User: The target is a PIN domain-containing protein from Actinomycetes.

Target sequence: MSGTWVLDSEALSLYLRGDRAMTARLAVASKRDVRVITSAATIVEADPQGAHTARLAWALSRLVVEPVTKETAKEAITRMKDSGRTGGHKYALDAIVAATARAAQPPVTVLTSDLDDLKPLCGKQVEVRQV

Starting minibinder: SGPISREERRRLLARMRRAKDRLKAEAERSRNPRLARSLRTKAGAARIIIRAFETGKEEPPEELAELARSNLEDARELIERDERERQ

Here is the predicted structure of the unmutated complex.
């Protein structure tokens, strides 16, 4: 196992829409035996209208969906505090993604379109890559 | 991706159904619990893809057929990996 990639909701949404670059990235991950995961919370955010049911089923057959445990939730709170992001609900889902990444088998990369949001929550041990 | 003929549609649907049935059969034959679970998951995804193809609601038929082919290709790779690990 060569490490872990974590998809946030925007990355997962790109995959669901058939984005060519994202599709190619995940093909590379498969060839390199990289574990690709997403949080269960991310699924709700990525297709809230249920517009991509077939693609979601397909995507989830290729991914590992991580539950949001009590430990994940507590870590997410810690990440918001330590990064100074305590001012509302805005950061909760990003913090859950960060907590999921921090618990995954290293080396860990989070794929997101919002580097500014995710980098502080993830901390130095997690690479954050823009997609 | 362009429009497909009625005949192409029928052929794609038939292939998708056969692929789904093969996935289920392979899952039942597998003595590796992890592989069997993965194949069952892919068979479940295939069933949902077929439903979407039949209703025509979400995605173009050509894209749904590509998802089904990808699903089967993934399964072949999983089976091959399992066989290599046994050797």
């Amino acid at each position: 196992m060569s490490g872990t990639w974590v998809l946030d909701s925007e990355a997962l949404s790109l995959y669901l829409r058939g984005d060519r670059a994202m599709t190619a990235r995940l093909a590379v991950a498969s060839k390199r035996d990289v574990r690709v995961i997403t949080s269960a919370a991310t699924i709700v955010e990525a297709d809230p209208q249920g517009a991509h049911t077939a693609r979601l089923a397909w995507a989830l057959s290729r991914l590992v969906v991580e539950p949001v445990t009590k430990e994940t939730a507590k870590e997410a709170i810690t990440r918001m505090k330590d990064s100074g992001r305590t001012g509302g609900h805005k950061y909760a889902l990003d913090a859950i993604v960060a907590a999921t990444a921090r618990a995954a088998q290293p080396p860990v990369t989070v794929l997101t379109s919002d580097l500014d949001d995710l980098k502080p929550l993830c901390g130095k041990q997690v690479e954050v890559r823009q997609v | 991706s362009g429009p497909i003929s009625r005949e192409e549609r029928r052929r794609l649907l038939a292939r998708m159904r056969r692929a789904k049935d093969r996935l289920k059969a392979e899952a039942e034959r597998s003595r590796n619990p992890r592989l069997a679970r993965s194949l069952r998951t892919k068979a479940g995804a295939a069933r949902i893809i077929i439903r979407a193809f039949e209703t025509g609601k979400e995605e173009p038929p050509e894209e749904l057929a590509e998802l089904a082919r990808s699903n089967l290709e993934d399964a072949r790779e999983l089976i091959e990996r399992d066989e290599r690990e046994r050797q």

Every structure and binding outcome here is a computational prediction, not a measurement.

What do the binder edits K42->R and L67->Q do? K42 hydrogen-bonds to the backbone of target S61, and L67 rests against target A54, R55 and W58.

Reply: Computed binding goes down sharply, with no reliable placement on the target. Glutamine may suit that largely nonpolar patch poorly, but either edit could be responsible. The starting sequence remains the working design.

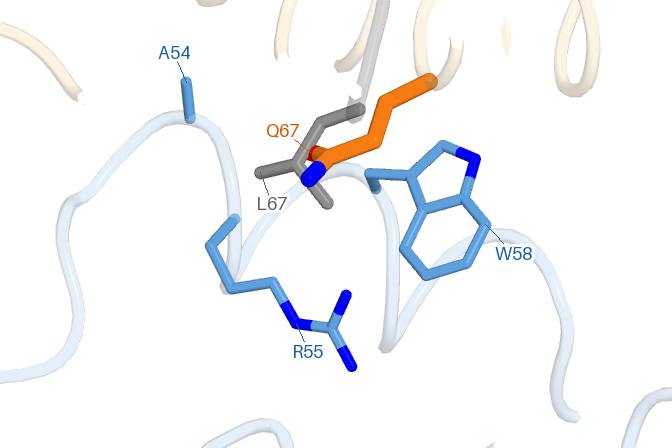
L67->Q beside target A54, R55 and W58, with the old side chain gray, the new one orange and target residues blue. Here and below, any dashes link polar atoms that lie close in one sampled model; the text goes by what most predictions agree on, which may be fewer bonds.

User: What about I48->E, in the binder's second helix? The isoleucine touches target T53 and A57.

Reply: This is predicted to strengthen binding and enters the working design. Glutamate keeps both contacts, while binder E63 gains a salt bridge to target R55, so the benefit may be indirect.

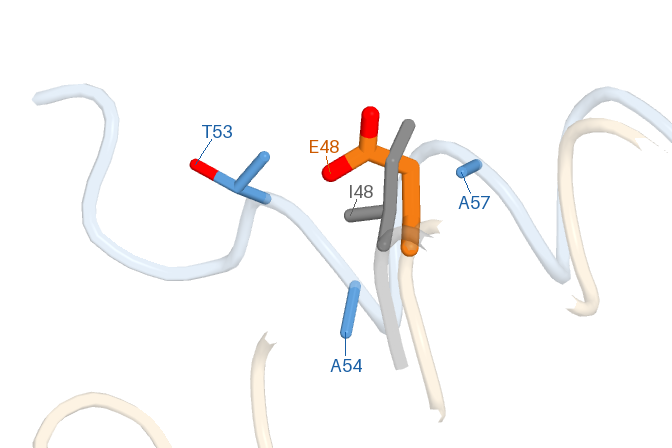
I48->E beside target T53, A54 and A57.

User: And I49->D, S70->I and D74->K? I49 grazes target A54 and W58. In the third helix, S70 hydrogen-bonds to target W58 and R62, and D74 forms a salt bridge with that arginine.

Reply: Predicted affinity is far lower, and the binder's position becomes uncertain. Likely contributors are the lost serine hydroxyl and a positive lysine facing arginine.

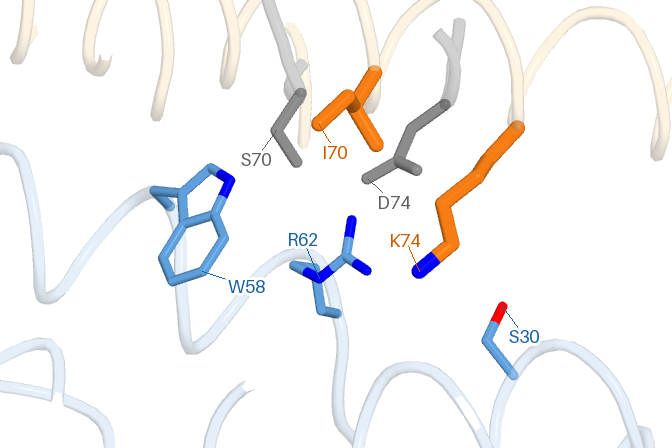
S70->I and D74->K overlaid on the earlier pose, near target S30, W58 and R62.

User: How about K42->G, E48->D and E58->G? K42 contacts target S61, E48 meets target T53 and A57, and loop residue E58 hydrogen-bonds to target T53 and A54.

Reply: Together they are predicted to be very harmful, and no convincing complex emerges. All three residues shrink, so they may no longer reach their partners.

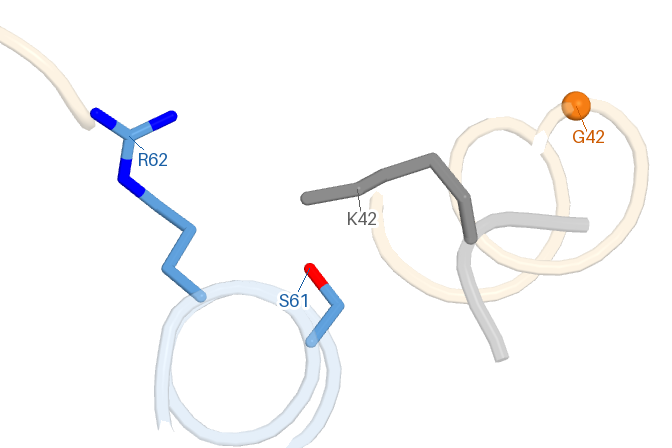
K42->G overlaid on the earlier pose, near target S61 and R62.

User: What follows from E48->S, E63->Q and L64->E? E48 lies against target T53 and A57, E63 pairs with target R55, and L64 brushes target A54.

Reply: Computed binding goes down steeply, leaving no dependable pose. Neutralizing E63 rules out its salt bridge, which may be part of the cause.

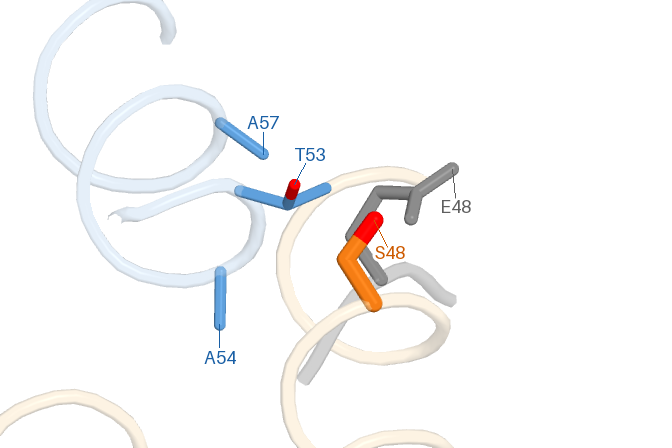
E48->S beside target T53, A54 and A57.

User: Does T55->S matter? This second-helix threonine has no stable target contact.

Reply: It is predicted to be harmless, with binding about unchanged. Serine makes no stable contact either, which probably explains why. The working design keeps T55.

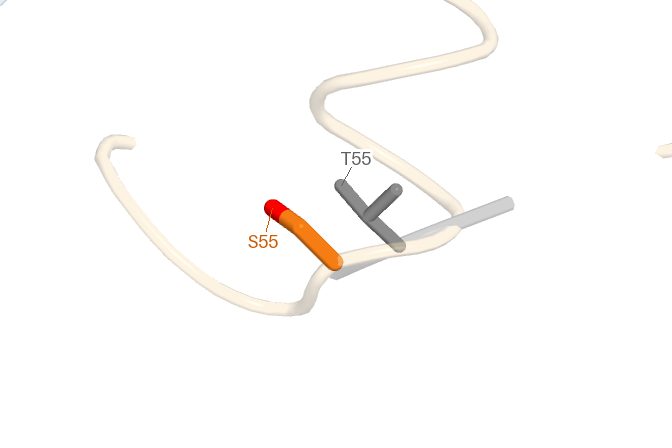
T55->S, with no target residue close enough to draw.

User: What about K42->A, E58->Q and S70->Y? Their hydrogen bonds go to target S61, to T53 and A54, and to W58 and R62, respectively.

Reply: This design is predicted to weaken binding greatly and has no trustworthy placement. Alanine cannot make lysine's side-chain hydrogen bonds, and tyrosine may crowd target W58.

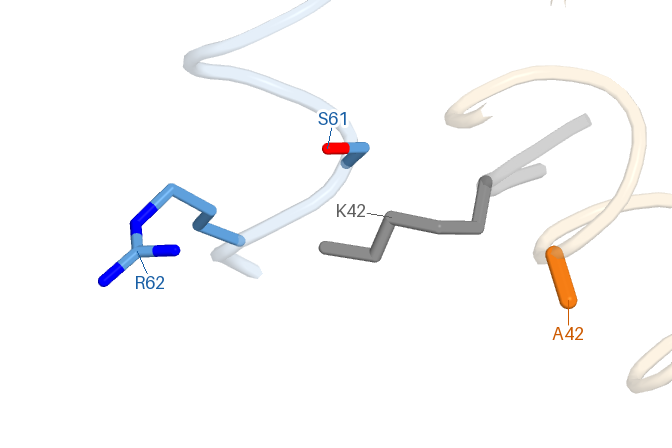
K42->A overlaid on the earlier pose, near target S61 and R62.

User: And I49->V, S70->A and D74->N? I49 skims target A54 and W58, S70 bonds to target W58 and R62, and D74 pairs with the same arginine.

Reply: Predicted affinity is much lower, and the bound arrangement is unresolved. Though modest in shape, these edits remove a hydroxyl and a negative charge, suggesting that target R62 needs its polar partners.

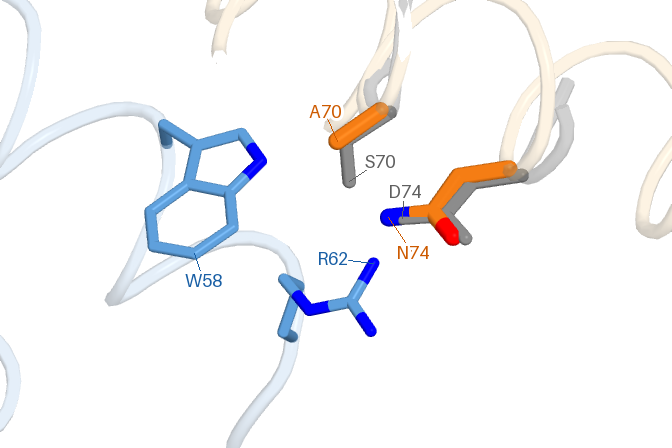
S70->A and D74->N overlaid on the earlier pose, near target W58 and R62.

User: What does K42->R do alone? The lysine hydrogen-bonds to target S61, near the positive target R62.

Reply: It is predicted to be very harmful. Arginine keeps the same contacts, so they don't explain the loss.

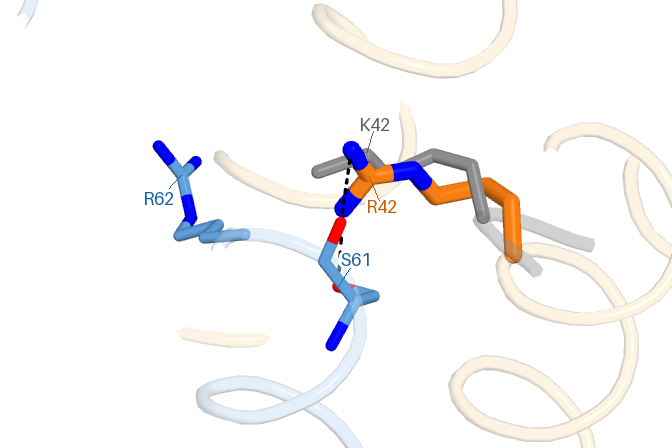
K42->R beside target S61 and R62.

User: How about K42->H, E58->N and S70->M? These residues hydrogen-bond to target S61, to T53 and A54, and to W58 and R62, respectively.

Reply: Computed binding goes down a long way. Histidine still touches S61 and methionine W58, while asparagine only grazes target H52. The lost hydrogen bonds plausibly outweigh a salt bridge gained between binder R81 and target D33. The working design still carries only I48->E.

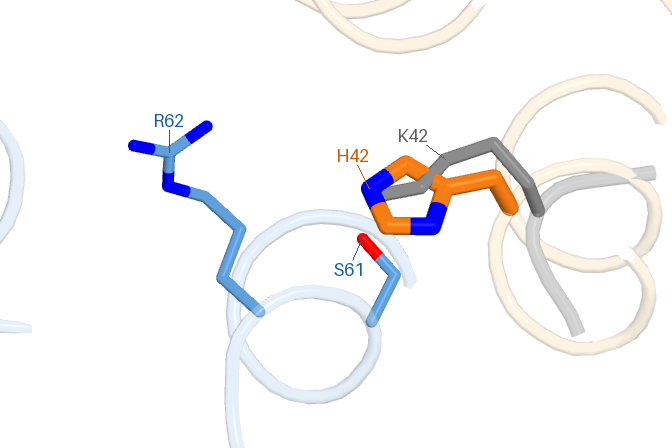
K42->H beside target S61 and R62.

User: What about T41->S and E59->A? T41 sits against target S61, and loop residue E59 forms a salt bridge with target R55.

Reply: Predicted affinity is higher, and both edits join the working design. Serine keeps the S61 contact, while alanine has no lasting partner. Binder E58 now touches target H52 and A54, and the backbone of binder L67 hydrogen-bonds to target W58. However, binder E63 loses its salt bridge, and binder K42 and S70 lose some hydrogen bonding. A subtle repositioning may help, but neither edit can be credited alone.

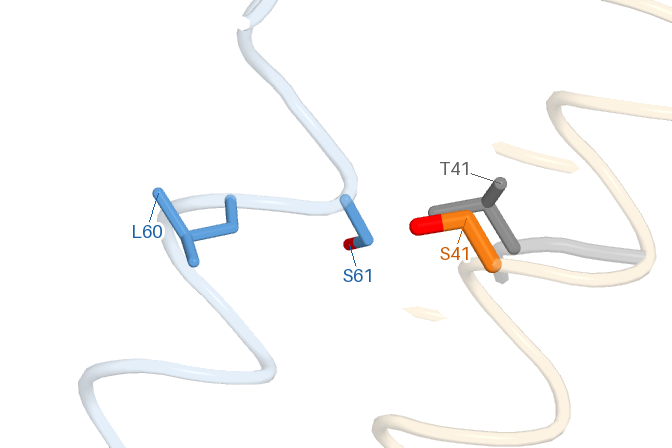
T41->S beside target L60 and S61.

User: And G2->P, R34->E and A52->G? G2 and R34 have no consistent target contact, and A52 just reaches target A54.

Reply: The combination is predicted to be helpful and becomes the working design. None of the new residues steadily touches the target. Binder A59 and E63 settle against target H52, with E63 hydrogen-bonding to it, while binder E58 gives up its hold on target H52 and T53. The gain may come from the loop rearranging.

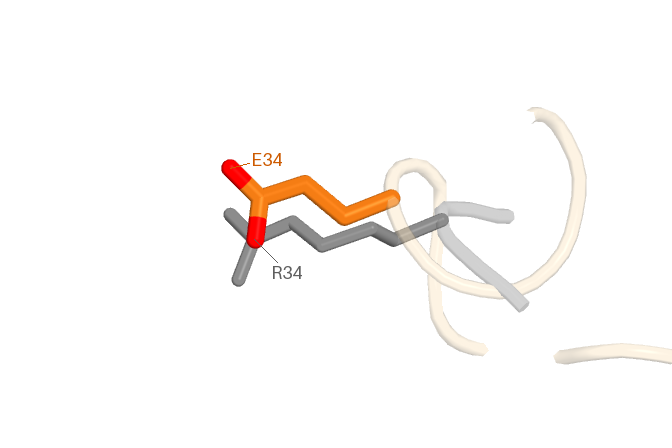
R34->E, with no target residue close enough to draw.

User: What does D74->E do? The aspartate forms a salt bridge with target R62.

Reply: It is predicted to weaken binding. Glutamate keeps the bridge and lies against R62, but binder S70 loses its hydrogen bond to that arginine, and binder K42 switches from the backbone of target S61 to its side chain. The extra length probably disturbs this network.

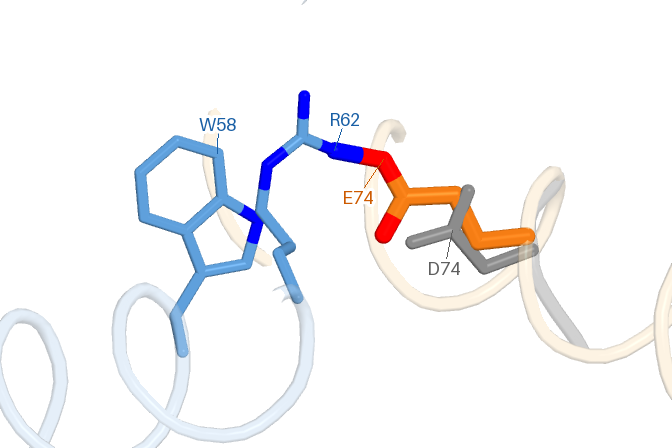
D74->E beside target W58 and R62.

User: How about A45->E? This second-helix alanine nestles against target A57.

Reply: Computed binding goes down drastically, and the binder cannot be placed reliably. A larger, charged side chain probably does not fit there.

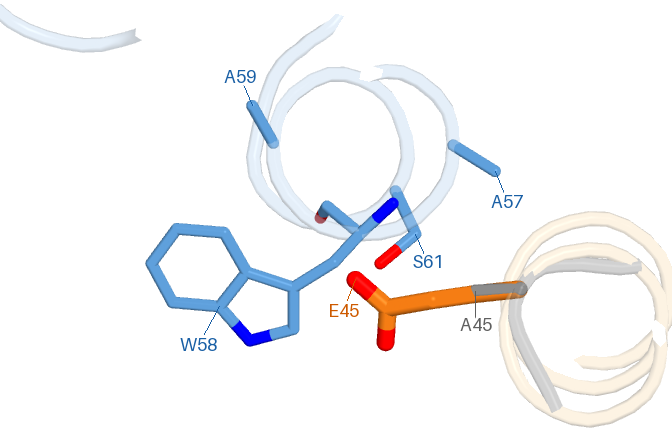
A45->E overlaid on the earlier pose, near target A57, W58, A59 and S61.

User: And A45->W, I49->R and E58->N? A45 touches target A57, while I49 and E58 lightly brush target A54 and H52, respectively.

Reply: These are predicted to be severely harmful, leaving no credible pose. Tryptophan may overfill position 45, though the other edits could contribute.

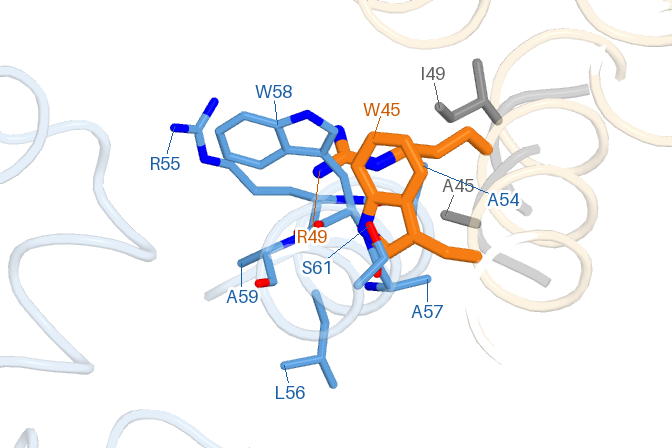
A45->W and I49->R overlaid on the earlier pose, near target A54, A57, W58 and S61.

User: What about E48->K, I49->T and L67->D? E48 contacts target T53, A54 and A57, I49 grazes target A54, and L67 covers target A54, R55 and W58.

Reply: Predicted affinity is far lower, with no well-defined complex. Burying aspartate in place of leucine is probably costly, and lysine adds positive charge near an arginine-rich helix.

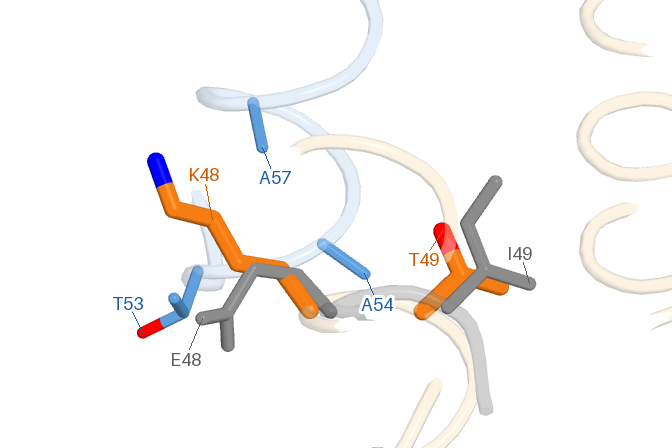
E48->K and I49->T overlaid on the earlier pose, near target T53, A54 and A57.

User: Which design is best overall, and what does this target want?

Reply: The working design with G2->P, R34->E, T41->S, I48->E, A52->G and E59->A is best, with a confidently modelled interface and predicted affinity far higher than at the start.

Final sequence: SPPISREERRRLLARMRRAKDRLKAEAERSRNPELARSLRSKAGAAREIIRGFETGKEAPPEELAELARSNLEDARELIERDERERQ

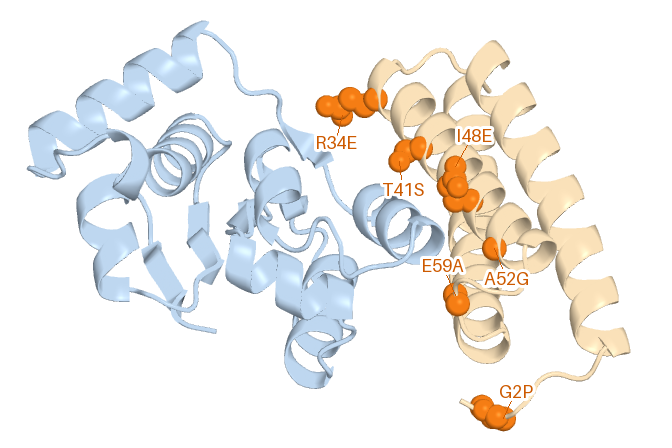
The final complex, with the target pale blue, the binder pale orange and side chains that differ from the start as orange spheres.

The predictions favor a binder whose second and third helices hold the target from H52 to R62. At the center, they favor a small A45 against target A57, a hydrophobic L67 against target A54, R55 and W58, and glutamate over isoleucine at binder position 48.

Polar contacts flank this center. At one end, binder S41 and K42 meet target S61, the hydroxyl of binder S70 bonds to target W58 and R62, and the short, acidic D74 pairs with that arginine. At the other, binder A59 touches target H52, and binder E63 engages target H52 and R55.

The clearest edits to avoid are A45->E, K42->R and, less severely, D74->E, so preserving charge is not enough. Replacing S70 or making L67 polar also looks unfavorable, though that evidence comes only from combined edits.